# A nanobody interface on ribosomal protein bS16

An aspartate, set between a tyrosine and a proline in a loop of the target, was the most distinctive residue of this site. The target was small ribosomal subunit protein bS16 from Lachnospira eligens, and the binder was a nanobody of 123 residues. All structures and binding outcomes described here were computed predictions, and none was measured.

Target sequence: MAVKIRLKRLGEKKNPFYRIIVADSRSPRNGRFIDEIGTYDPNYDPCKLNIDAEAAKKWLSNGAQPTEVVGKLFKMAGIEK

Starting nanobody: EVQLVESGGGVVQPGGSLRLSCAASGFDIEYTDSMWYRQAAGIERELIASIGVTGGIKYVDSVKGRFTISRDNSENTMYLQMNSLRAEDTGLYYCASSTGVFGSSGLEPVFYWGQGTLVTVSS

This is the structural model for those sequences.
């Protein structure tokens, strides 16, 4: 079972806001997700990044695969497997 | 140790160009927000350009179209290309890197600052 950690875009066209979600890779992009572990708001400098580090580490240890972008956000937040 | 070192400042005539560099050590700029600030005499330091960890680029209106922020992750260096320079661009230019983390533990963003490089635009 492939589980992904990815961004889900919310907010308006020119003011994106993202939820960091855990979803089955077979689920539609805009469909149901398993968990929400954080938020990413790139409209600020520096950005506002809020991640539940314990949840993130748990999903990573269980084999969840972050997208490239989420992987960068995890590294920004100091989150490793 | 964490260090940001700016270079490339100098004296130039109006309409001229300069390229500022900011070399990072002790951390990977790829996993941070990268920013350039400037400070004119008697004015608070102002953010003028940023590039986010996900690649989003922003400029203040006064430099948009004239300045270009970039970074080279393999050289761990950010850049500011400044074209069509004006007298009002005179000031100290600082690079900065930041983590924007707001974790459940209440951690605050960490800011790293360079020492600044002087740009003087005068005829």
């Amino acid at each position: 079972m492939a589980v992904k950690i990815r961004l889900k875009r919310l907010g308006e066209k020119k003011n994106p806001f993202y939820r960091i979600i855990v979803a089955d890779s077979r689920s539609p992009r805009n469909g149901r997700f398993i968990d929400e572990i954080g938020t990413y708001d790139p409209n600020y400098d520096p950005c506002k990044l809020n991640i539940d580090a314990e949840a993130a580490k748990k999903w990573l240890s269980n084999g969840a695969q972050p997208t490239e972008v989420v992987g960068k956000l995890f590294k920004m937040a100091g989150i490793e497997k | 140790e964490v260090q940001l070192v700016e270079s490339g400042g100098g004296v130039v005539q109006p309409g001229g160009s300069l390229r500022l560099s900011c070399a990072a050590s002790g951390f990977d700029i790829e996993y941070t927000d990268s920013m350039w600030y400037r400070q004119a005499a008697g004015i608070e330091r102002e953010l003028i350009a940023s590039i986010g960890v996900t690649g989003g680029i922003k400029y203040v209106d006064s430099v948009k179209g004239r300045f270009t922020i970039s970074r080279d992750n393999s050289e761990n260096t950010m850049y500011l290309q400044m074209n069509s320079l004006r007298a009002e661009d005179t000031g100290l230019y600082y690079c900065a890197s930041s983590t924007g983390v707001f974790g459940s533990s209440g951690l605050e963003p960490v800011f790293y600052w360079g020492q600044g490089t002087l740009v003087t635009v005068s005829s």

Numbering runs sequentially along each chain, without an antibody scheme. In the starting model, the aspartate, Asp45, met binder residues from CDR1, CDR2 and the framework. The site continued through target Pro46 and Cys47 and took in the strand residues Tyr40 and Leu49 and a helix that included Val69 through Ala77. Each round made changes to the reference, meaning the best design so far, and was compared with it.

## The aspartate loop and its surroundings

Round 1 made the CDR2 change S50H, and predicted engagement of the target fell far below that of the reference. Binder Ser50 had formed a hydrogen bond with target Asp45. The variant could not be placed reliably on the target, so its contacts were unknown. A hydroxyl can approach a carboxylate in very little space, and a histidine ring may have been too bulky to do the same.

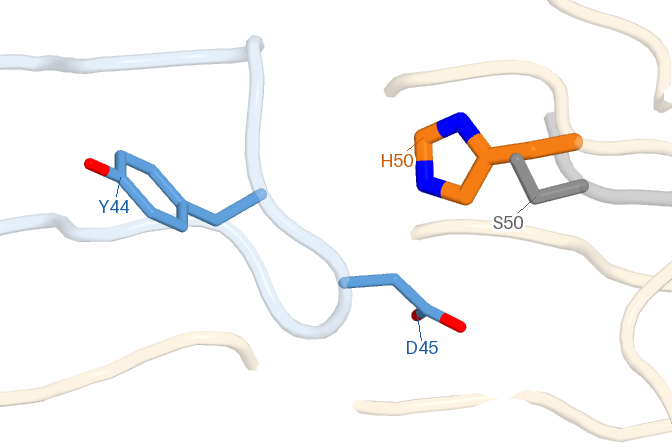
The S50H change beside target Tyr44 and Asp45, with the old side chain in gray, the new one in orange and target residues in blue. Dashes in these pictures mark polar contacts in a single prediction; the text goes by what most predictions agree on, which may be fewer bonds.

In round 2, Y31I/S98M was set against the reference, and its predicted binding was far inferior. Tyr31 in CDR1 had rested against Lys72 and Lys75 of the target helix, and Ser98 in CDR3 against target Pro46. No dependable model of the new complex emerged. Isoleucine lacks the flat face that tyrosine offers to lysine side chains, and methionine needs more room than serine, so either change could have been responsible.

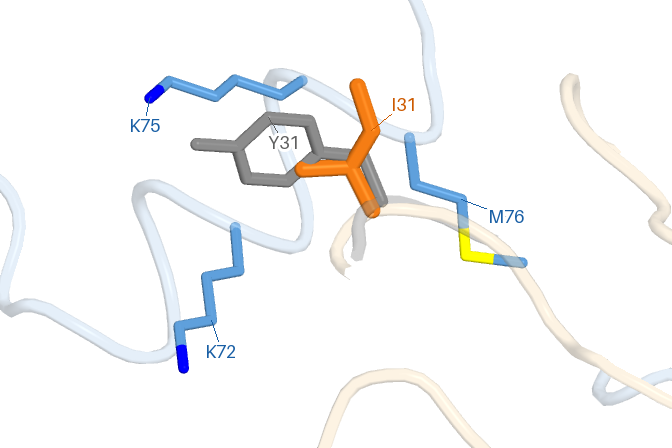
The Y31I change with target Lys72, Lys75 and Met76.

Round 3 altered the binder by D33I/V101L, which greatly loosened its modelled grip. Asp33 in CDR1 had touched target Pro46 and Cys47 and hydrogen-bonded to the Cys47 backbone, while Val101 in CDR3 had lain against target Ala77. The variant's position was too uncertain for contacts to be read. An isoleucine side chain cannot make that hydrogen bond, a plausible cost that could not be separated from the effect of the larger leucine. The starting design remained the reference.

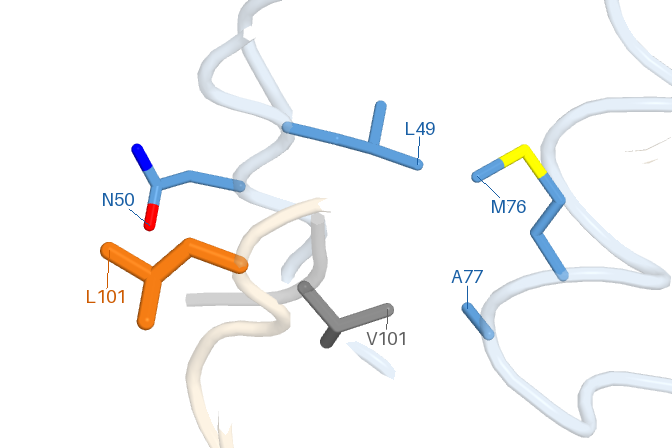
The V101L change with target Leu49, Asn50, Met76 and Ala77.

Relative to the reference, F102I/F111M in round 4 strengthened the predicted association, and both CDR3 changes were carried forward. Binder Phe102 had packed against target Lys48 and shared a backbone hydrogen bond with target Leu49, whereas Ile102 only grazed Leu49. Binder Met111 sat on target Pro46, as the phenylalanine had. These contacts did not explain the gain, and neither change was tested alone.

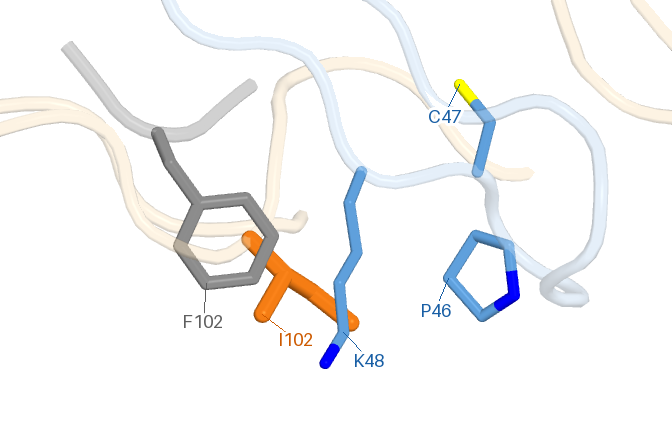
The F102I change near target Pro46, Cys47 and Lys48, with the old binder laid onto the new pose.

## The hydrophobic surface between helix and strands

The interaction made by the T54L variant in round 5 gained predicted strength over the reference, and the change was kept. Thr54 in CDR2 had hydrogen-bonded to target Tyr40 and packed against Tyr40 and Val69. Leu54 gave up the hydrogen bond, held the packing and reached further to target Lys72 and Leu73. Covering this largely nonpolar patch between strand and helix appeared to be worth more than the polar contact.

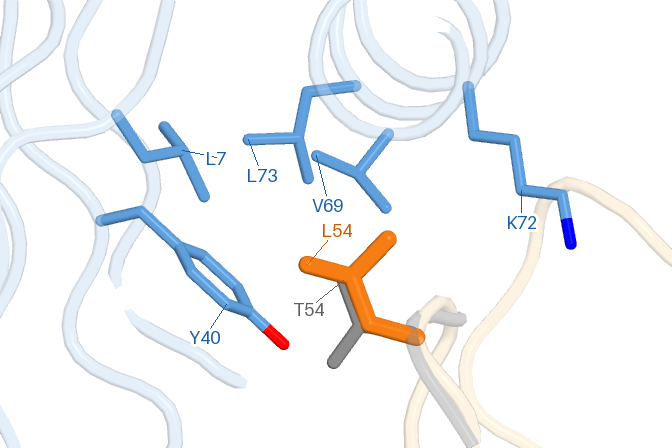
The T54L change among target Leu7, Tyr40, Val69, Lys72 and Leu73.

Round 6 evaluated G100F in CDR3. This binder was predicted to bind more strongly than the reference and took its place. Binder Gly100 had by then only brushed target Met76. Phe100 packed against target Cys47, Leu49 and Met76 and formed a backbone-to-backbone hydrogen bond with Met76.

Contacts also appeared elsewhere in CDR3: Thr99 hydrogen-bonded to the target Met76 backbone, Ile102 met target Ala53, and Leu107 met target Leu49. The ring probably filled a hydrophobic space that glycine had left open, and replacing a flexible glycine may also have helped settle the loop.

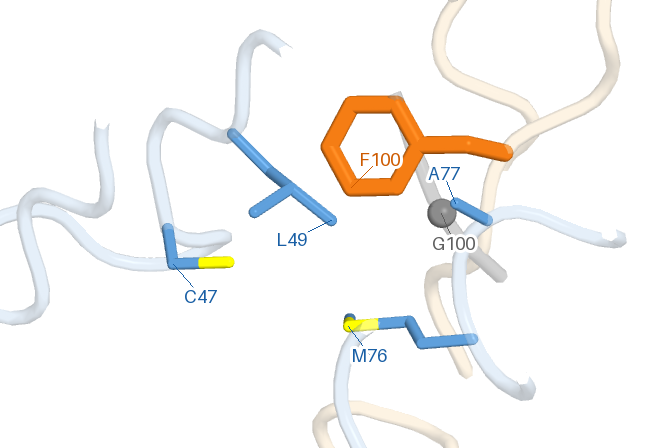
The G100F change with target Cys47, Leu49, Met76 and Ala77.

The effect of L107V in round 7 was to reduce predicted engagement relative to the reference. Leu107 in CDR3 had lain along the target strand at Leu49, Asn50 and Ile51 while also touching Ala77 on the helix. Val107 retained only Ile51 and Ala77. Valine is a carbon shorter and apparently could not span the same stretch of strand.

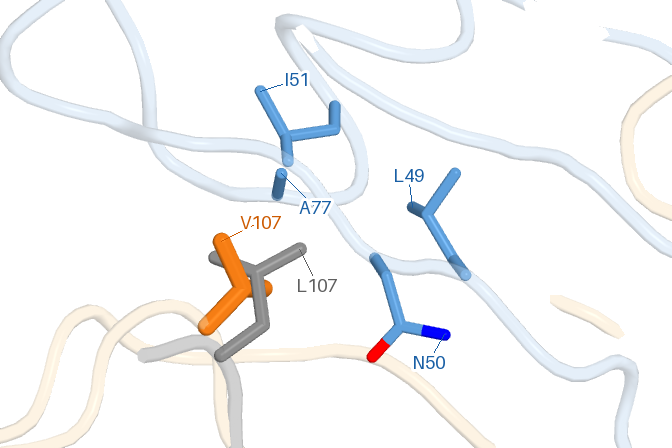
The L107V change against target Leu49, Asn50, Ile51 and Ala77.

When I102L was set against the reference in round 8, predicted binding was about the same, and the isoleucine stayed. Both side chains rested on target Ala53, suggesting that this contact tolerated either branching pattern. Elsewhere, binder Asp33 lost its packing on target Met76, binder Met35 left target Pro46, and binder Phe100 lost its backbone hydrogen bond. Those losses carried no evident penalty.

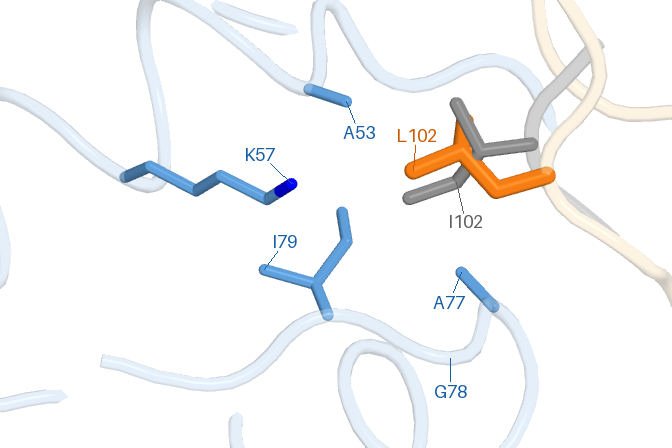
The I102L change near target Ala53, Lys57, Ala77, Gly78 and Ile79.

## Around Pro46, Tyr40 and Met76 of the target

Round 9 altered the binder by S98K, and its modelled grip became far looser than that of the reference. Like the serine, binder Lys98 packed against target Pro46, and it added a hydrogen bond to the target Cys47 backbone. The contacts alone therefore did not account for the drop. One possibility was that housing a long, charged side chain at the interface cost much more than the new bond returned.

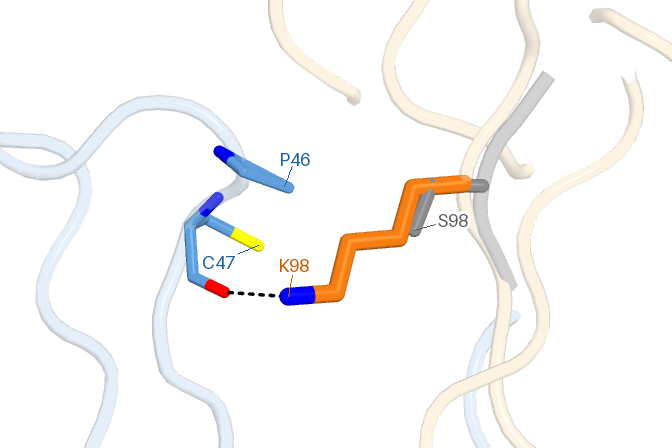
The S98K change beside target Pro46 and Cys47.

Relative to the reference, L54V in round 10 weakened the predicted association. Binder Val54 still touched target Tyr40 and Val69 but fell short of Lys72 and Leu73. Binder Val53 also lost contact with Tyr40, and the backbone bond from binder Phe100 to target Met76 disappeared. Valine resembles the earlier threonine in shape and packed on the same residues, which suggested that leucine's advantage lay in reach more than in hydrophobicity alone.

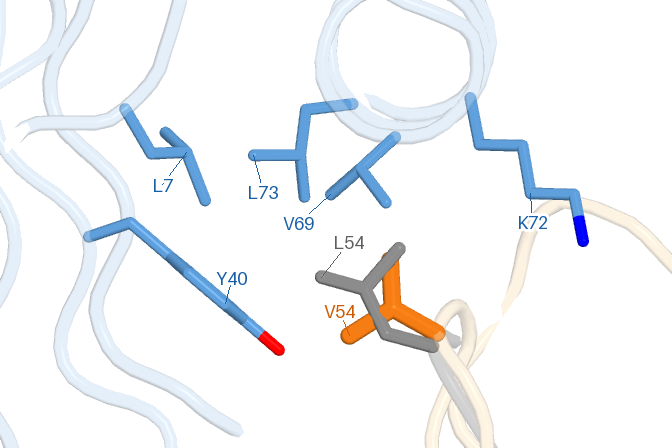
The L54V change among target Leu7, Tyr40, Val69, Lys72 and Leu73.

In round 11, the interaction made by S50G/F100I lost a great deal of predicted strength against the reference. The pair removed the binder hydroxyl that bonded to target Asp45 and the ring that lay on target Cys47, Leu49 and Met76. No trustworthy arrangement of the complex was obtained. Both losses were plausible causes, and their shares could not be told apart.

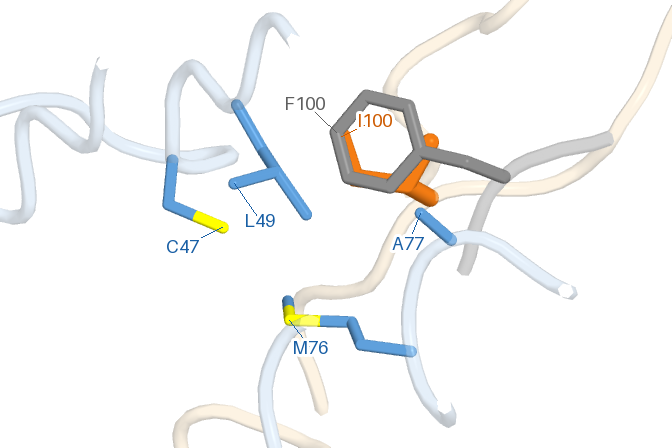
The F100I change with target Cys47, Leu49, Met76 and Ala77.

Round 12 evaluated F100N, which was predicted to bind more weakly than the reference. Binder Asn100 preserved the backbone hydrogen bond with target Met76 but none of the ring's packing against Cys47, Leu49 and Met76. This single change suggested that the main-chain bond was not enough, and that these sulfur-bearing and aliphatic target residues were better matched by a large nonpolar side chain than by a small amide.

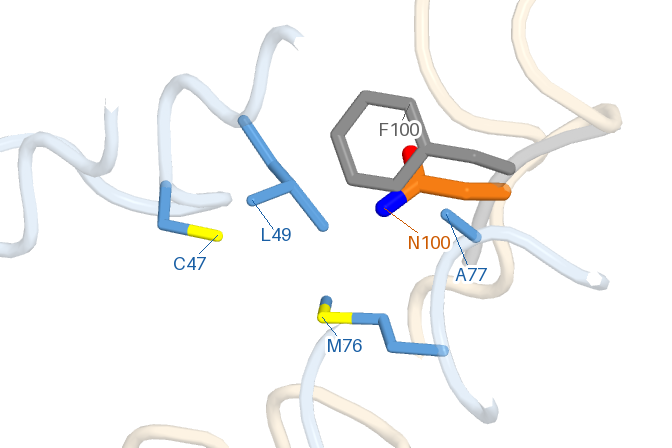
The F100N change with target Cys47, Leu49, Met76 and Ala77.

With T99I/F100H in round 13, computed engagement was reduced relative to the reference. Binder Ile99 lost the threonine's hydrogen bond to the target Met76 backbone and scarcely reached that residue. Binder His100 kept its own backbone bond with Met76, packed on target Cys47 and Leu49, and added a hydrogen bond to the Cys47 backbone, but no longer packed on Met76.

Packing was also lost between binder Met35 and target Pro46, and between binder Lys58 and target Asp45. A poorer fit around Met76 was a likely explanation, to which either change could have contributed.

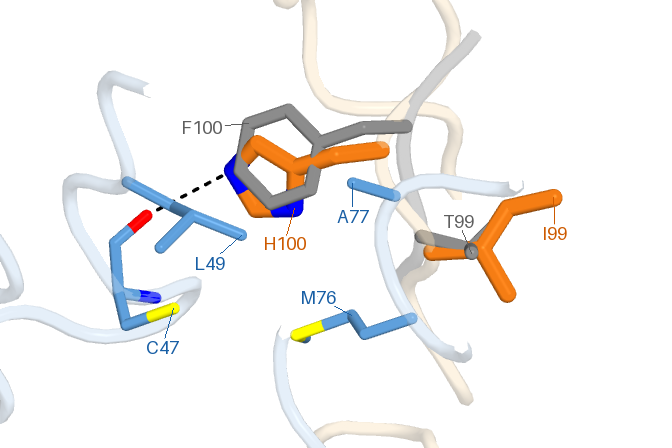
The T99I/F100H changes with target Cys47, Leu49, Met76 and Ala77.

## The flanks of the site

Round 14 altered CDR3 by V101P/I102V, loosening the predicted grip compared with the reference. Binder position 101 made only glancing contact with target Ala77, whether valine or proline. Binder Val102 lay on target Gly78 instead of Ala53, and binder Leu107 came away from target Leu49 and Asn50. The loop seemed to have shifted, perhaps through proline's restricted backbone, the shorter side chain beside it, or both.

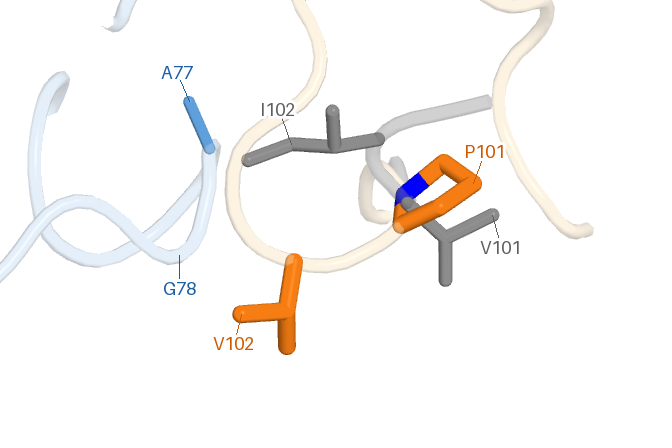
The V101P/I102V changes near target Ala77 and Gly78, with the old binder laid onto the new pose.

The interaction made by M35L in round 15 kept roughly the predicted strength of the reference, and the change was not adopted. Met35 in CDR1 had rested on target Pro46, and Leu35 touched both Pro46 and Asp45. The two hydrophobic side chains are similar in size and appeared to do much the same job.

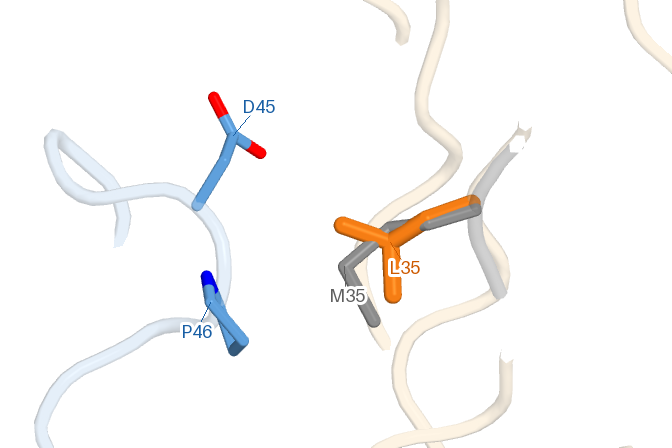
The M35L change beside target Asp45 and Pro46.

Round 16 evaluated E30M/L107I, and this binder was expected to bind more weakly than the reference. Glu30 in CDR1, which began in a salt bridge with target Lys72, now only skimmed it, and Met30 found no consistent partner. Binder Ile107 met target Leu49, Asn50, Ile51 and Ala77 just as leucine had, but binder Ile102 lost target Ala53. Removing a negative charge near the lysine or altering the branching at position 107 might have mattered, and the contacts did not settle which.

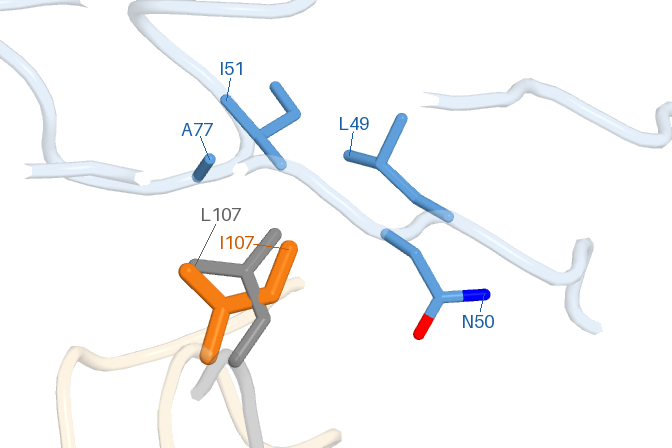
The L107I change against target Leu49, Asn50, Ile51 and Ala77.

## The whole interface

The best design was the reference established in round 6, carrying T54L/G100F/F102I/F111M. Its predicted binding ranked far above that of the start, and its interface was modelled with confidence.

Final nanobody: EVQLVESGGGVVQPGGSLRLSCAASGFDIEYTDSMWYRQAAGIERELIASIGVLGGIKYVDSVKGRFTISRDNSENTMYLQMNSLRAEDTGLYYCASSTFVIGSSGLEPVMYWGQGTLVTVSS

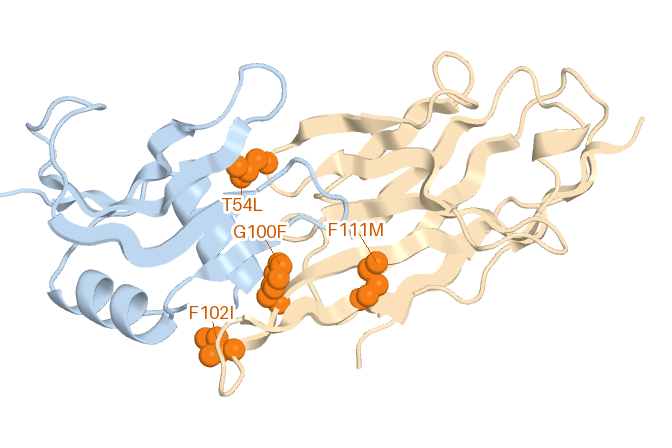
The whole final complex, with the target in pale blue, the binder in pale orange and the side chains that differ from the start as orange spheres.

The predictions favored hydrophobic side chains long enough to bridge the target's helix and strands. Leucine at binder position 54 linked target Tyr40 to Val69, Lys72 and Leu73, and outranked threonine and valine. Phenylalanine at position 100 covered target Cys47, Leu49 and Met76, and outranked glycine and asparagine. Leucine at position 107 followed the target strand from Leu49 to Ile51 and outranked valine. Binder positions 35 and 102 each accepted leucine, while Ile102 and Met111 were favored over the phenylalanines only as a tested pair.

Around the target's aspartate loop, the favored design kept compact polar residues: binder Ser50 on Asp45, alongside a salt bridge from binder Lys58, with Ser98 on target Pro46 and Asp33 on the target Cys47 backbone. Every variant that replaced either serine, Asp33 or the helix-facing Tyr31 was predicted to bind far more weakly, although only S50H and S98K were tested alone. On balance, the predictions favored avoiding bulk at binder positions 50 and 98, and avoiding shorter or more polar side chains at 54 and 100 or a shorter one at 107, even where a substitute offered an extra hydrogen bond.